Q: The target is a riboflavin kinase from Asteraceae, possibly just one domain of it, and the binder is a 79-residue minibinder.

Target: MAGRRISAVIFDLDGTLLNTEQVTKDLLKEFLVGYGKVVDMEKENKRMGMIHHQSAIAIVKDYDLPITPQQYSQSIMPMYHERWLQAKPLPGVNRLMKHLQKHGIPFALASNSVKKNVLVKVSSQEGWGESFSVILGSDEVKSGKPSPDLFLEAASRMGVDASSCLVIEDSLVGIKAGKAANMQVVAVPSIQTESDEYSIADYVIHSFLDFQPQIWGLPLFDDWVMKALPIDPIRFKGSYKNGFLEEISDNDASDIPGQAWGVYFGWVDFDSPDRFKIVVSIRWDCSSGSFRRNIACFINGSNEQICDQQIEVALVGYIRGFQTMQNPLTDAQILDDDKSIAEACLDSAAYSYHRCSPAKL

Starting binder: DFYEEFARRLLSLIRLFRFVFRQKPRHQADRGNGGTLSDETLAKLLEDFAFLLAVFLRRWARKYREYRRSNGRRRRRRR

How does the binder sit?

A: Every structure and binding effect described here is computed, not measured. The binder's first helix sets Leu16 against target Leu119, Val122, Ser123 and Gly129, and Phe19 against target Gly129, Phe132, Ser133 and Ile135. Its second helix lays Phe51, Leu52 and Val55 across a patch that includes target His81, Leu119 and Val120. Salt bridges join binder Arg8 to target Glu126, Arg15 to Glu130, Lys44 to Asp139, and Arg59 and Arg62 to Glu82.

Q: What does p.Arg59Ala do to the binder's second helix?

A: Predicted binding is stronger, and this mutant becomes the incumbent. Arg59 paired with target Glu82 and rested on Leu85, whereas alanine only grazes them. Binder Lys44 also loses its bridge to Asp139. These losses do not explain the gain, though with binder Arg62 already serving Glu82, Arg59 may be redundant.

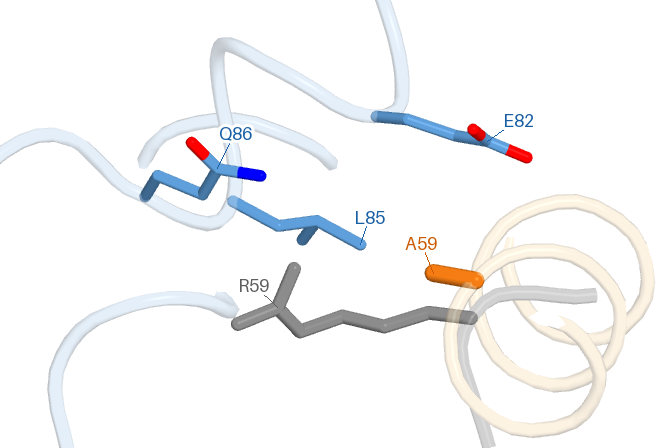
The p.Arg59Ala site beside target Glu82, Leu85 and Gln86, with the old side chain gray, the new one orange and target residues blue. Dashes in these pictures mark polar contacts in a single prediction; the text follows the consensus of the predictions, so the two can differ.

Q: What about p.Leu16Trp + p.Leu52Phe, one in each helix?

A: The pair is predicted to destabilize the complex and is dropped. Trp16 keeps target Leu119, Ser123 and Gly129 but loses Val122, while Phe52 meets Leu119 and Val120 as leucine did. Binder Arg15 stops packing against Glu130, and Phe19 leaves Phe132 and Ile135. Extra bulk may displace the first helix, but neither mutation can be singled out.

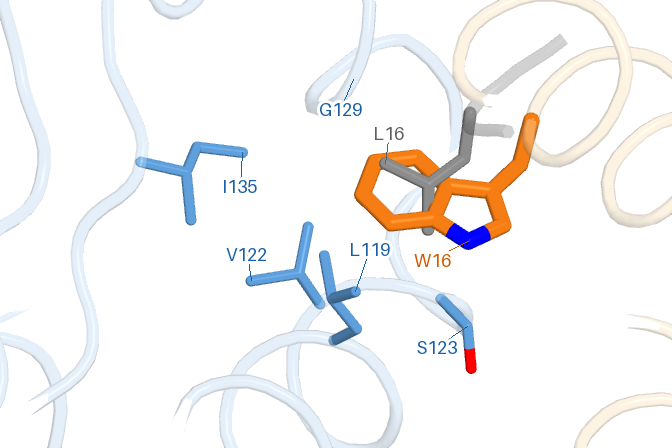
The p.Leu16Trp site with target Leu119, Val122, Ser123, Gly129 and Ile135.

Q: And p.Phe17His + p.Phe19Ala, in the first helix?

A: Together they are predicted to stabilize the complex, giving a new incumbent. Position 17 has no lasting target contact either way. Ala19 trades the ring's broad contacts for target Glu130, and binder Gln23 now lies against Ser133. A smaller residue may let the helix's end settle closer, although His17 could also contribute.

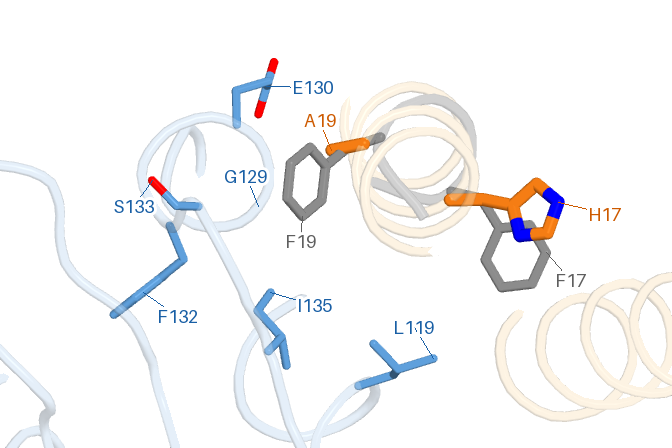
The p.Phe17His + p.Phe19Ala sites with target Leu119, Gly129, Glu130, Phe132, Ser133 and Ile135.

Q: How does p.Val55Phe + p.Arg62Glu fare, in the second helix?

A: Predicted binding is much weaker, so the incumbent stays. Val55 sat against target His81 and Val120, and Arg62 paired with Glu82. The mutant has no reliable placement, so crowding by the ring and repulsion between glutamates are only plausible causes.

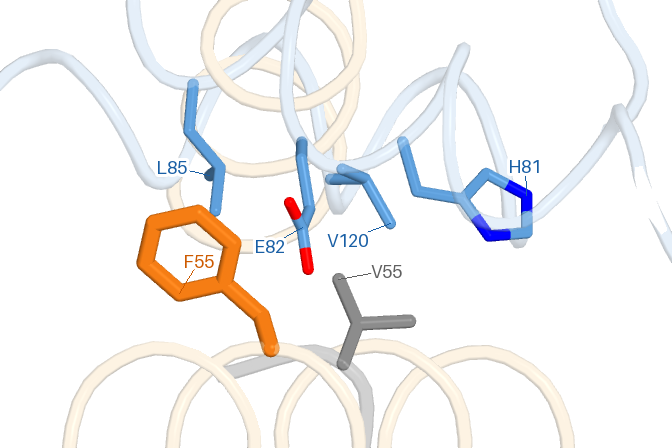
The p.Val55Phe change, overlaid on the earlier pose, with target His81, Glu82, Leu85 and Val120.

Q: What follows from p.Val20Leu, in the first helix?

A: Predicted binding is essentially unchanged, and valine stays. It only brushed target Lys115, Leu119 and Ile135, while the longer leucine rests on the latter two. Binder Leu16 gains Gly129 and Asp48 gains Leu119, but more contact brings no evident benefit.

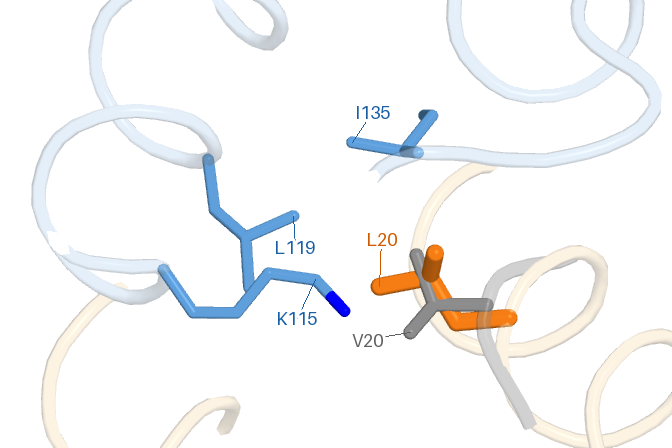
The p.Val20Leu site with target Lys115, Leu119 and Ile135.

Q: What happens with p.Ala19Glu + p.Leu52Glu?

A: This mutant is predicted to destabilize the complex severely and is rejected. Its pose is too uncertain to read. Ala19 adjoined target Glu130, and Leu52 covered Leu119 and Val120, so the glutamates could suffer from a like charge and a greasy surface, respectively.

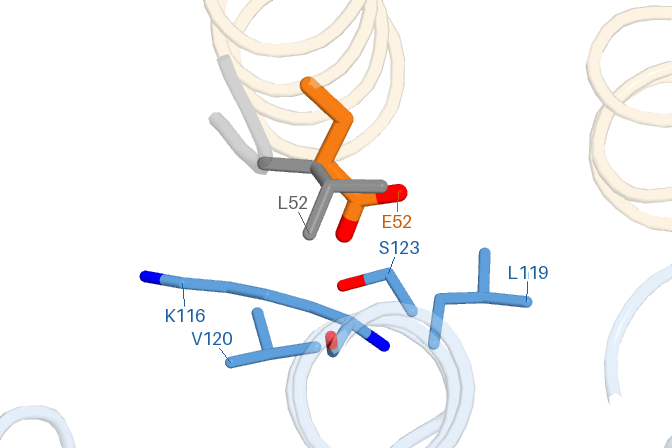
The p.Leu52Glu site with target Lys116, Leu119, Val120 and Ser123.

Q: And p.Val55Asn?

A: Predicted binding is weaker, so valine is kept. Asparagine still touches target His81 and Val120, and binder Arg8 gains packing against Glu126. The likely cost is a polar amide, harder to strip of water, at a spot that suits a compact nonpolar group.

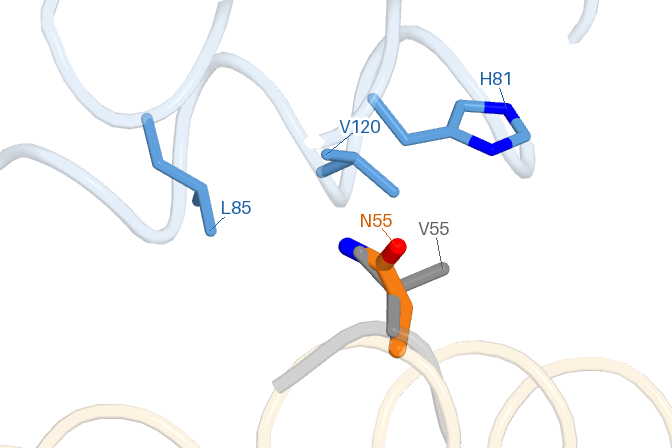
The p.Val55Asn site with target His81, Leu85 and Val120.

Q: What about p.Lys24Trp + p.His27Ile, in the binder's loop?

A: Predicted binding hardly moves, and neither is adopted. Lys24 paired with target Glu140 but sat near the like-charged Lys115, while His27 had no regular partner. Both replacements lean on target Arg157. The new packing and relieved repulsion may simply offset the lost bridge.

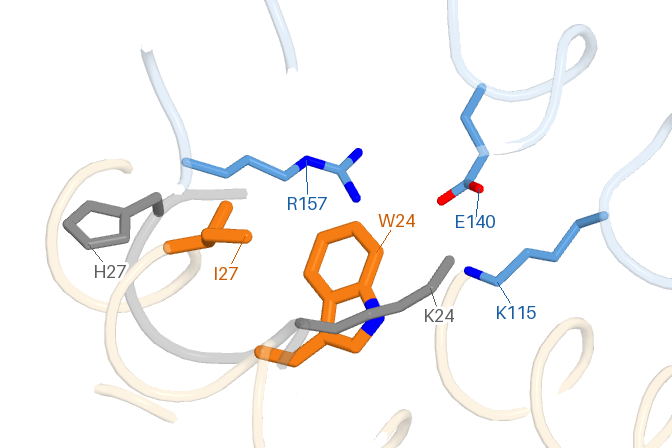
The p.Lys24Trp + p.His27Ile sites with target Lys115, Glu140 and Arg157.

Q: How does p.Leu16His + p.Lys44Arg compare?

A: With this pair, predicted binding is far weaker, and it is discarded. Leu16 lay against target Val122 and Ser123; histidine keeps Val122 but swaps Ser123 for Gly129. Lys44, bridged to Asp139 again in the incumbent, becomes an arginine that scarcely reaches it. Either the polar ring or the lost bridge could be responsible.

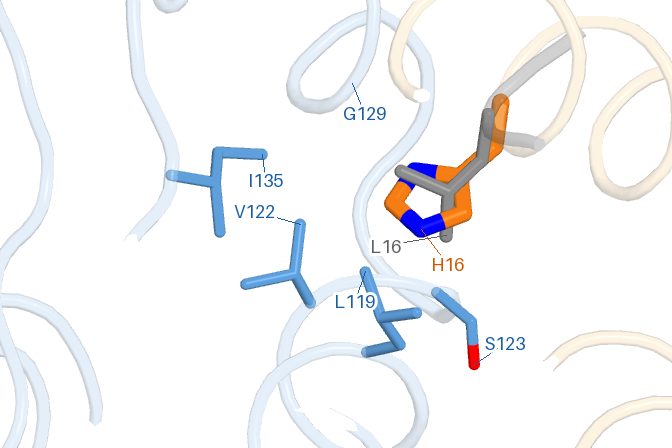
The p.Leu16His site with target Leu119, Val122, Ser123, Gly129 and Ile135.

Q: What does p.Ser12Pro + p.Lys44Tyr do?

A: It is predicted to destabilize the complex greatly, leaving the incumbent in place. Ser12 skimmed target Glu126 and Gly127, and Lys44 bridged to Asp139; neither replacement holds a contact. Binder Arg15 takes over Glu126 from Arg8, Arg9 loses its hydrogen bond to the Ser124 backbone, and Phe51 leaves Val120. Proline may distort the first helix, but tyrosine's lack of charge could matter too.

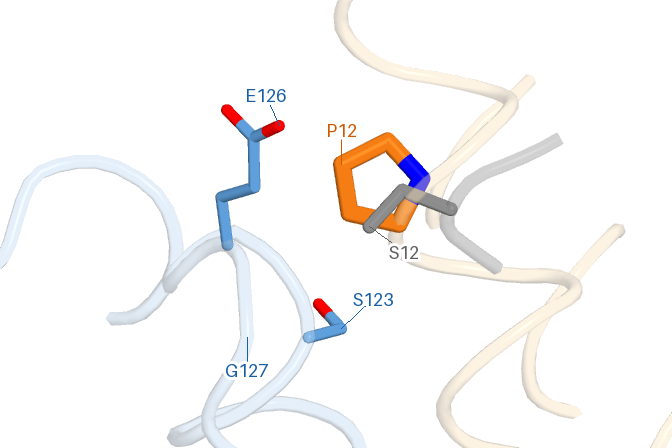
The p.Ser12Pro site with target Ser123, Glu126 and Gly127.

Q: And p.Phe51Val, in the second helix?

A: Predicted binding stays about level, and phenylalanine remains. Its ring covered target His81, Lys116 and Val120, whereas valine just brushes the first two. Binder Val20 picks up Lys115. The ring seems less important than its contacts suggest.

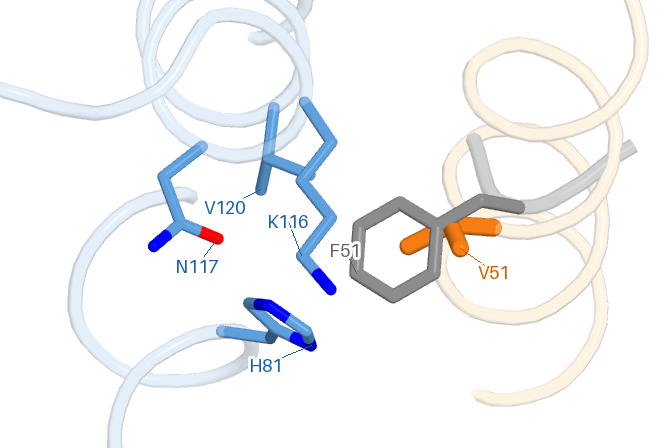
The p.Phe51Val site with target His81, Lys116, Asn117 and Val120.

Q: What comes of p.Asp48Gln + p.Arg58Tyr, in the same helix?

A: Much weaker predicted binding rules this mutant out, and no dependable pose emerges. Asp48 lightly touched target Lys115, Lys116 and Leu119, and Arg58 lightly touched Glu82. Such faint contacts explain little, though each mutation removes a charge complementary to its surroundings.

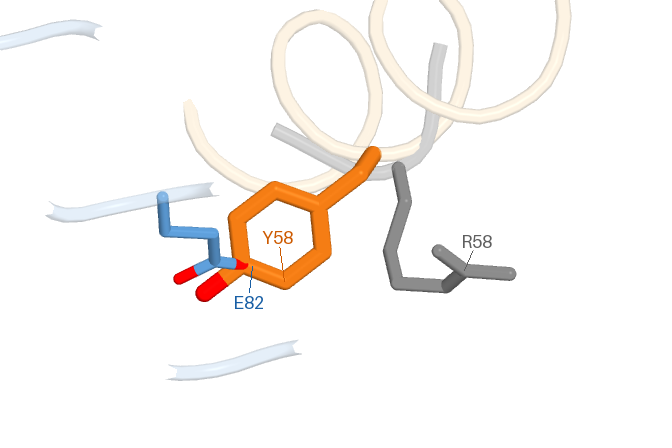
The p.Arg58Tyr change, overlaid on the earlier pose, with target Glu82.

Q: What about p.Gln28Tyr, in the loop?

A: It makes no appreciable difference to predicted binding and is not kept. Neither side chain engages the target consistently, which fits that result.

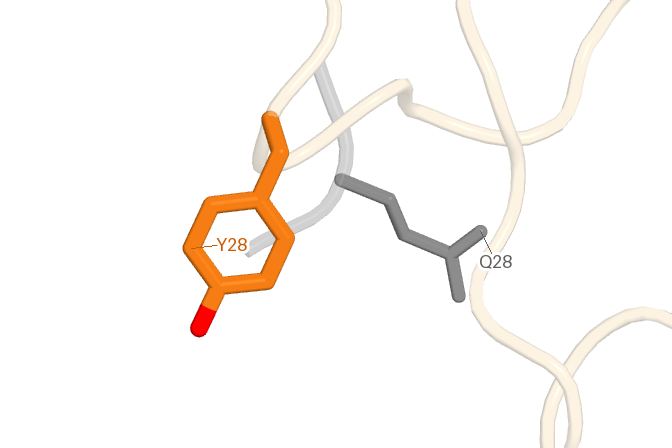
The p.Gln28Tyr site, with the old binder overlaid on the new pose and no target residue near enough to draw.

Q: How does p.Val20Lys + p.Arg62Lys fare?

A: Predicted binding is far weaker, so the incumbent holds. Lys62 preserves the bridge to target Glu82, while Lys20 gives up valine's light contacts. Binder Arg15, Leu16 and Gln23 lose their packing against Glu130, Val122 and Ser133, respectively. This suggests a charge fits poorly near target Lys115 and Leu119, though Lys20's effect is not isolated.

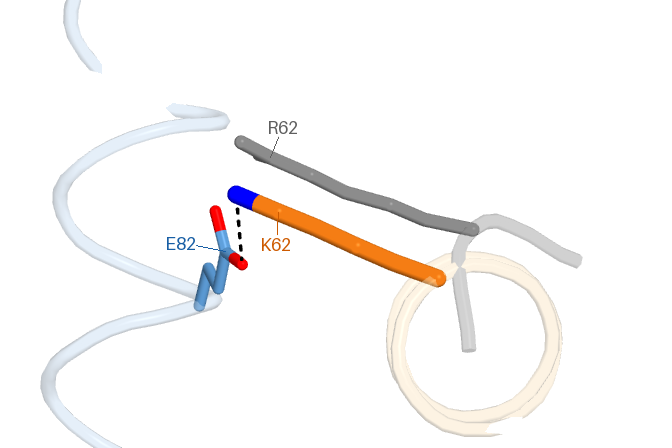
The p.Arg62Lys site with target Glu82.

Q: And p.Asp30Arg + p.Leu46Gln, in the loop and second helix?

A: The pair is predicted to stabilize the complex and becomes the incumbent. Neither position holds a target contact before or after, and binder Lys24 merely moves near the like-charged target Arg157. The contacts leave this gain unexplained.

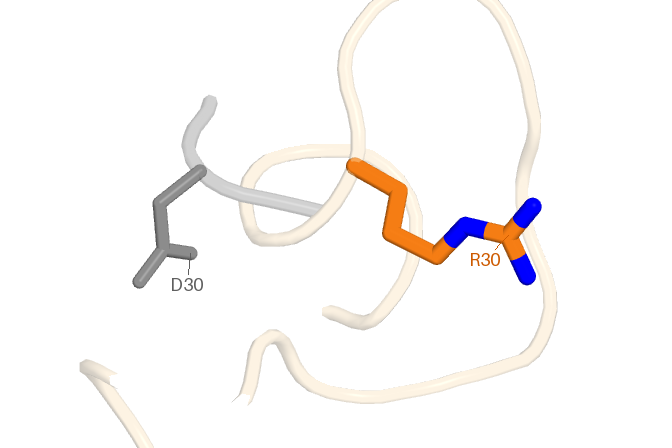
The p.Asp30Arg site, with the old binder overlaid on the new pose and no target residue near enough to draw.

Q: Which design is best overall?

A: The one carrying p.Phe17His + p.Phe19Ala + p.Asp30Arg + p.Leu46Gln + p.Arg59Ala. Its predicted binding is much stronger than the starting binder's, with a confidently modelled interface.

Final binder: DFYEEFARRLLSLIRLHRAVFRQKPRHQARRGNGGTLSDETLAKLQEDFAFLLAVFLRAWARKYREYRRSNGRRRRRRR

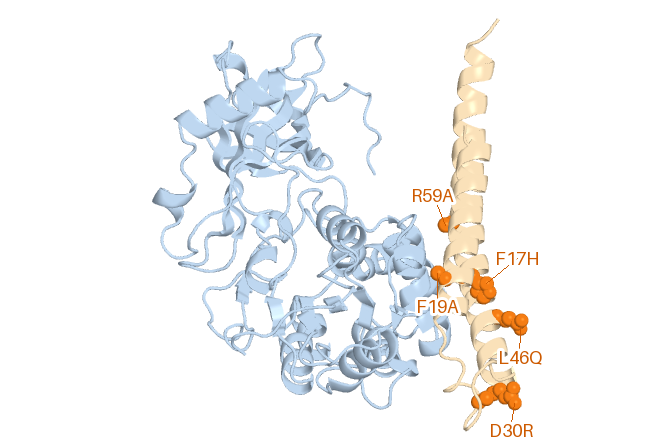
The final complex, with the target pale blue, the binder pale orange and side chains that differ from the start as orange spheres.

Q: What does this target want from a binder?

A: The predictions favor modestly sized nonpolar side chains at the center: binder Leu16 on target Leu119, Val122 and Ser123, Leu52 on Leu119 and Val120, and Val55 on His81 and Val120. Position 51 tolerates phenylalanine or valine, and position 20 valine or leucine. Alanine suits position 59 and, alongside His17, position 19, with nearby Gln23 hydrogen-bonding to the backbone of target Phe132 and Ile135.

Around that center, the favored design offers positive charges to the target's acids: Arg8 and Arg9 to Glu126, Lys44 to Asp139, and Arg62 to Glu82.

The clearest thing to avoid is a polar residue like asparagine at position 55. On evidence from paired mutations only, the predictions also disfavor aromatic rings at 16, 52 and 55, charges at 19, 20 and 52, proline at 12, charge reversal at 62, and replacing Lys44, Asp48 or Arg58.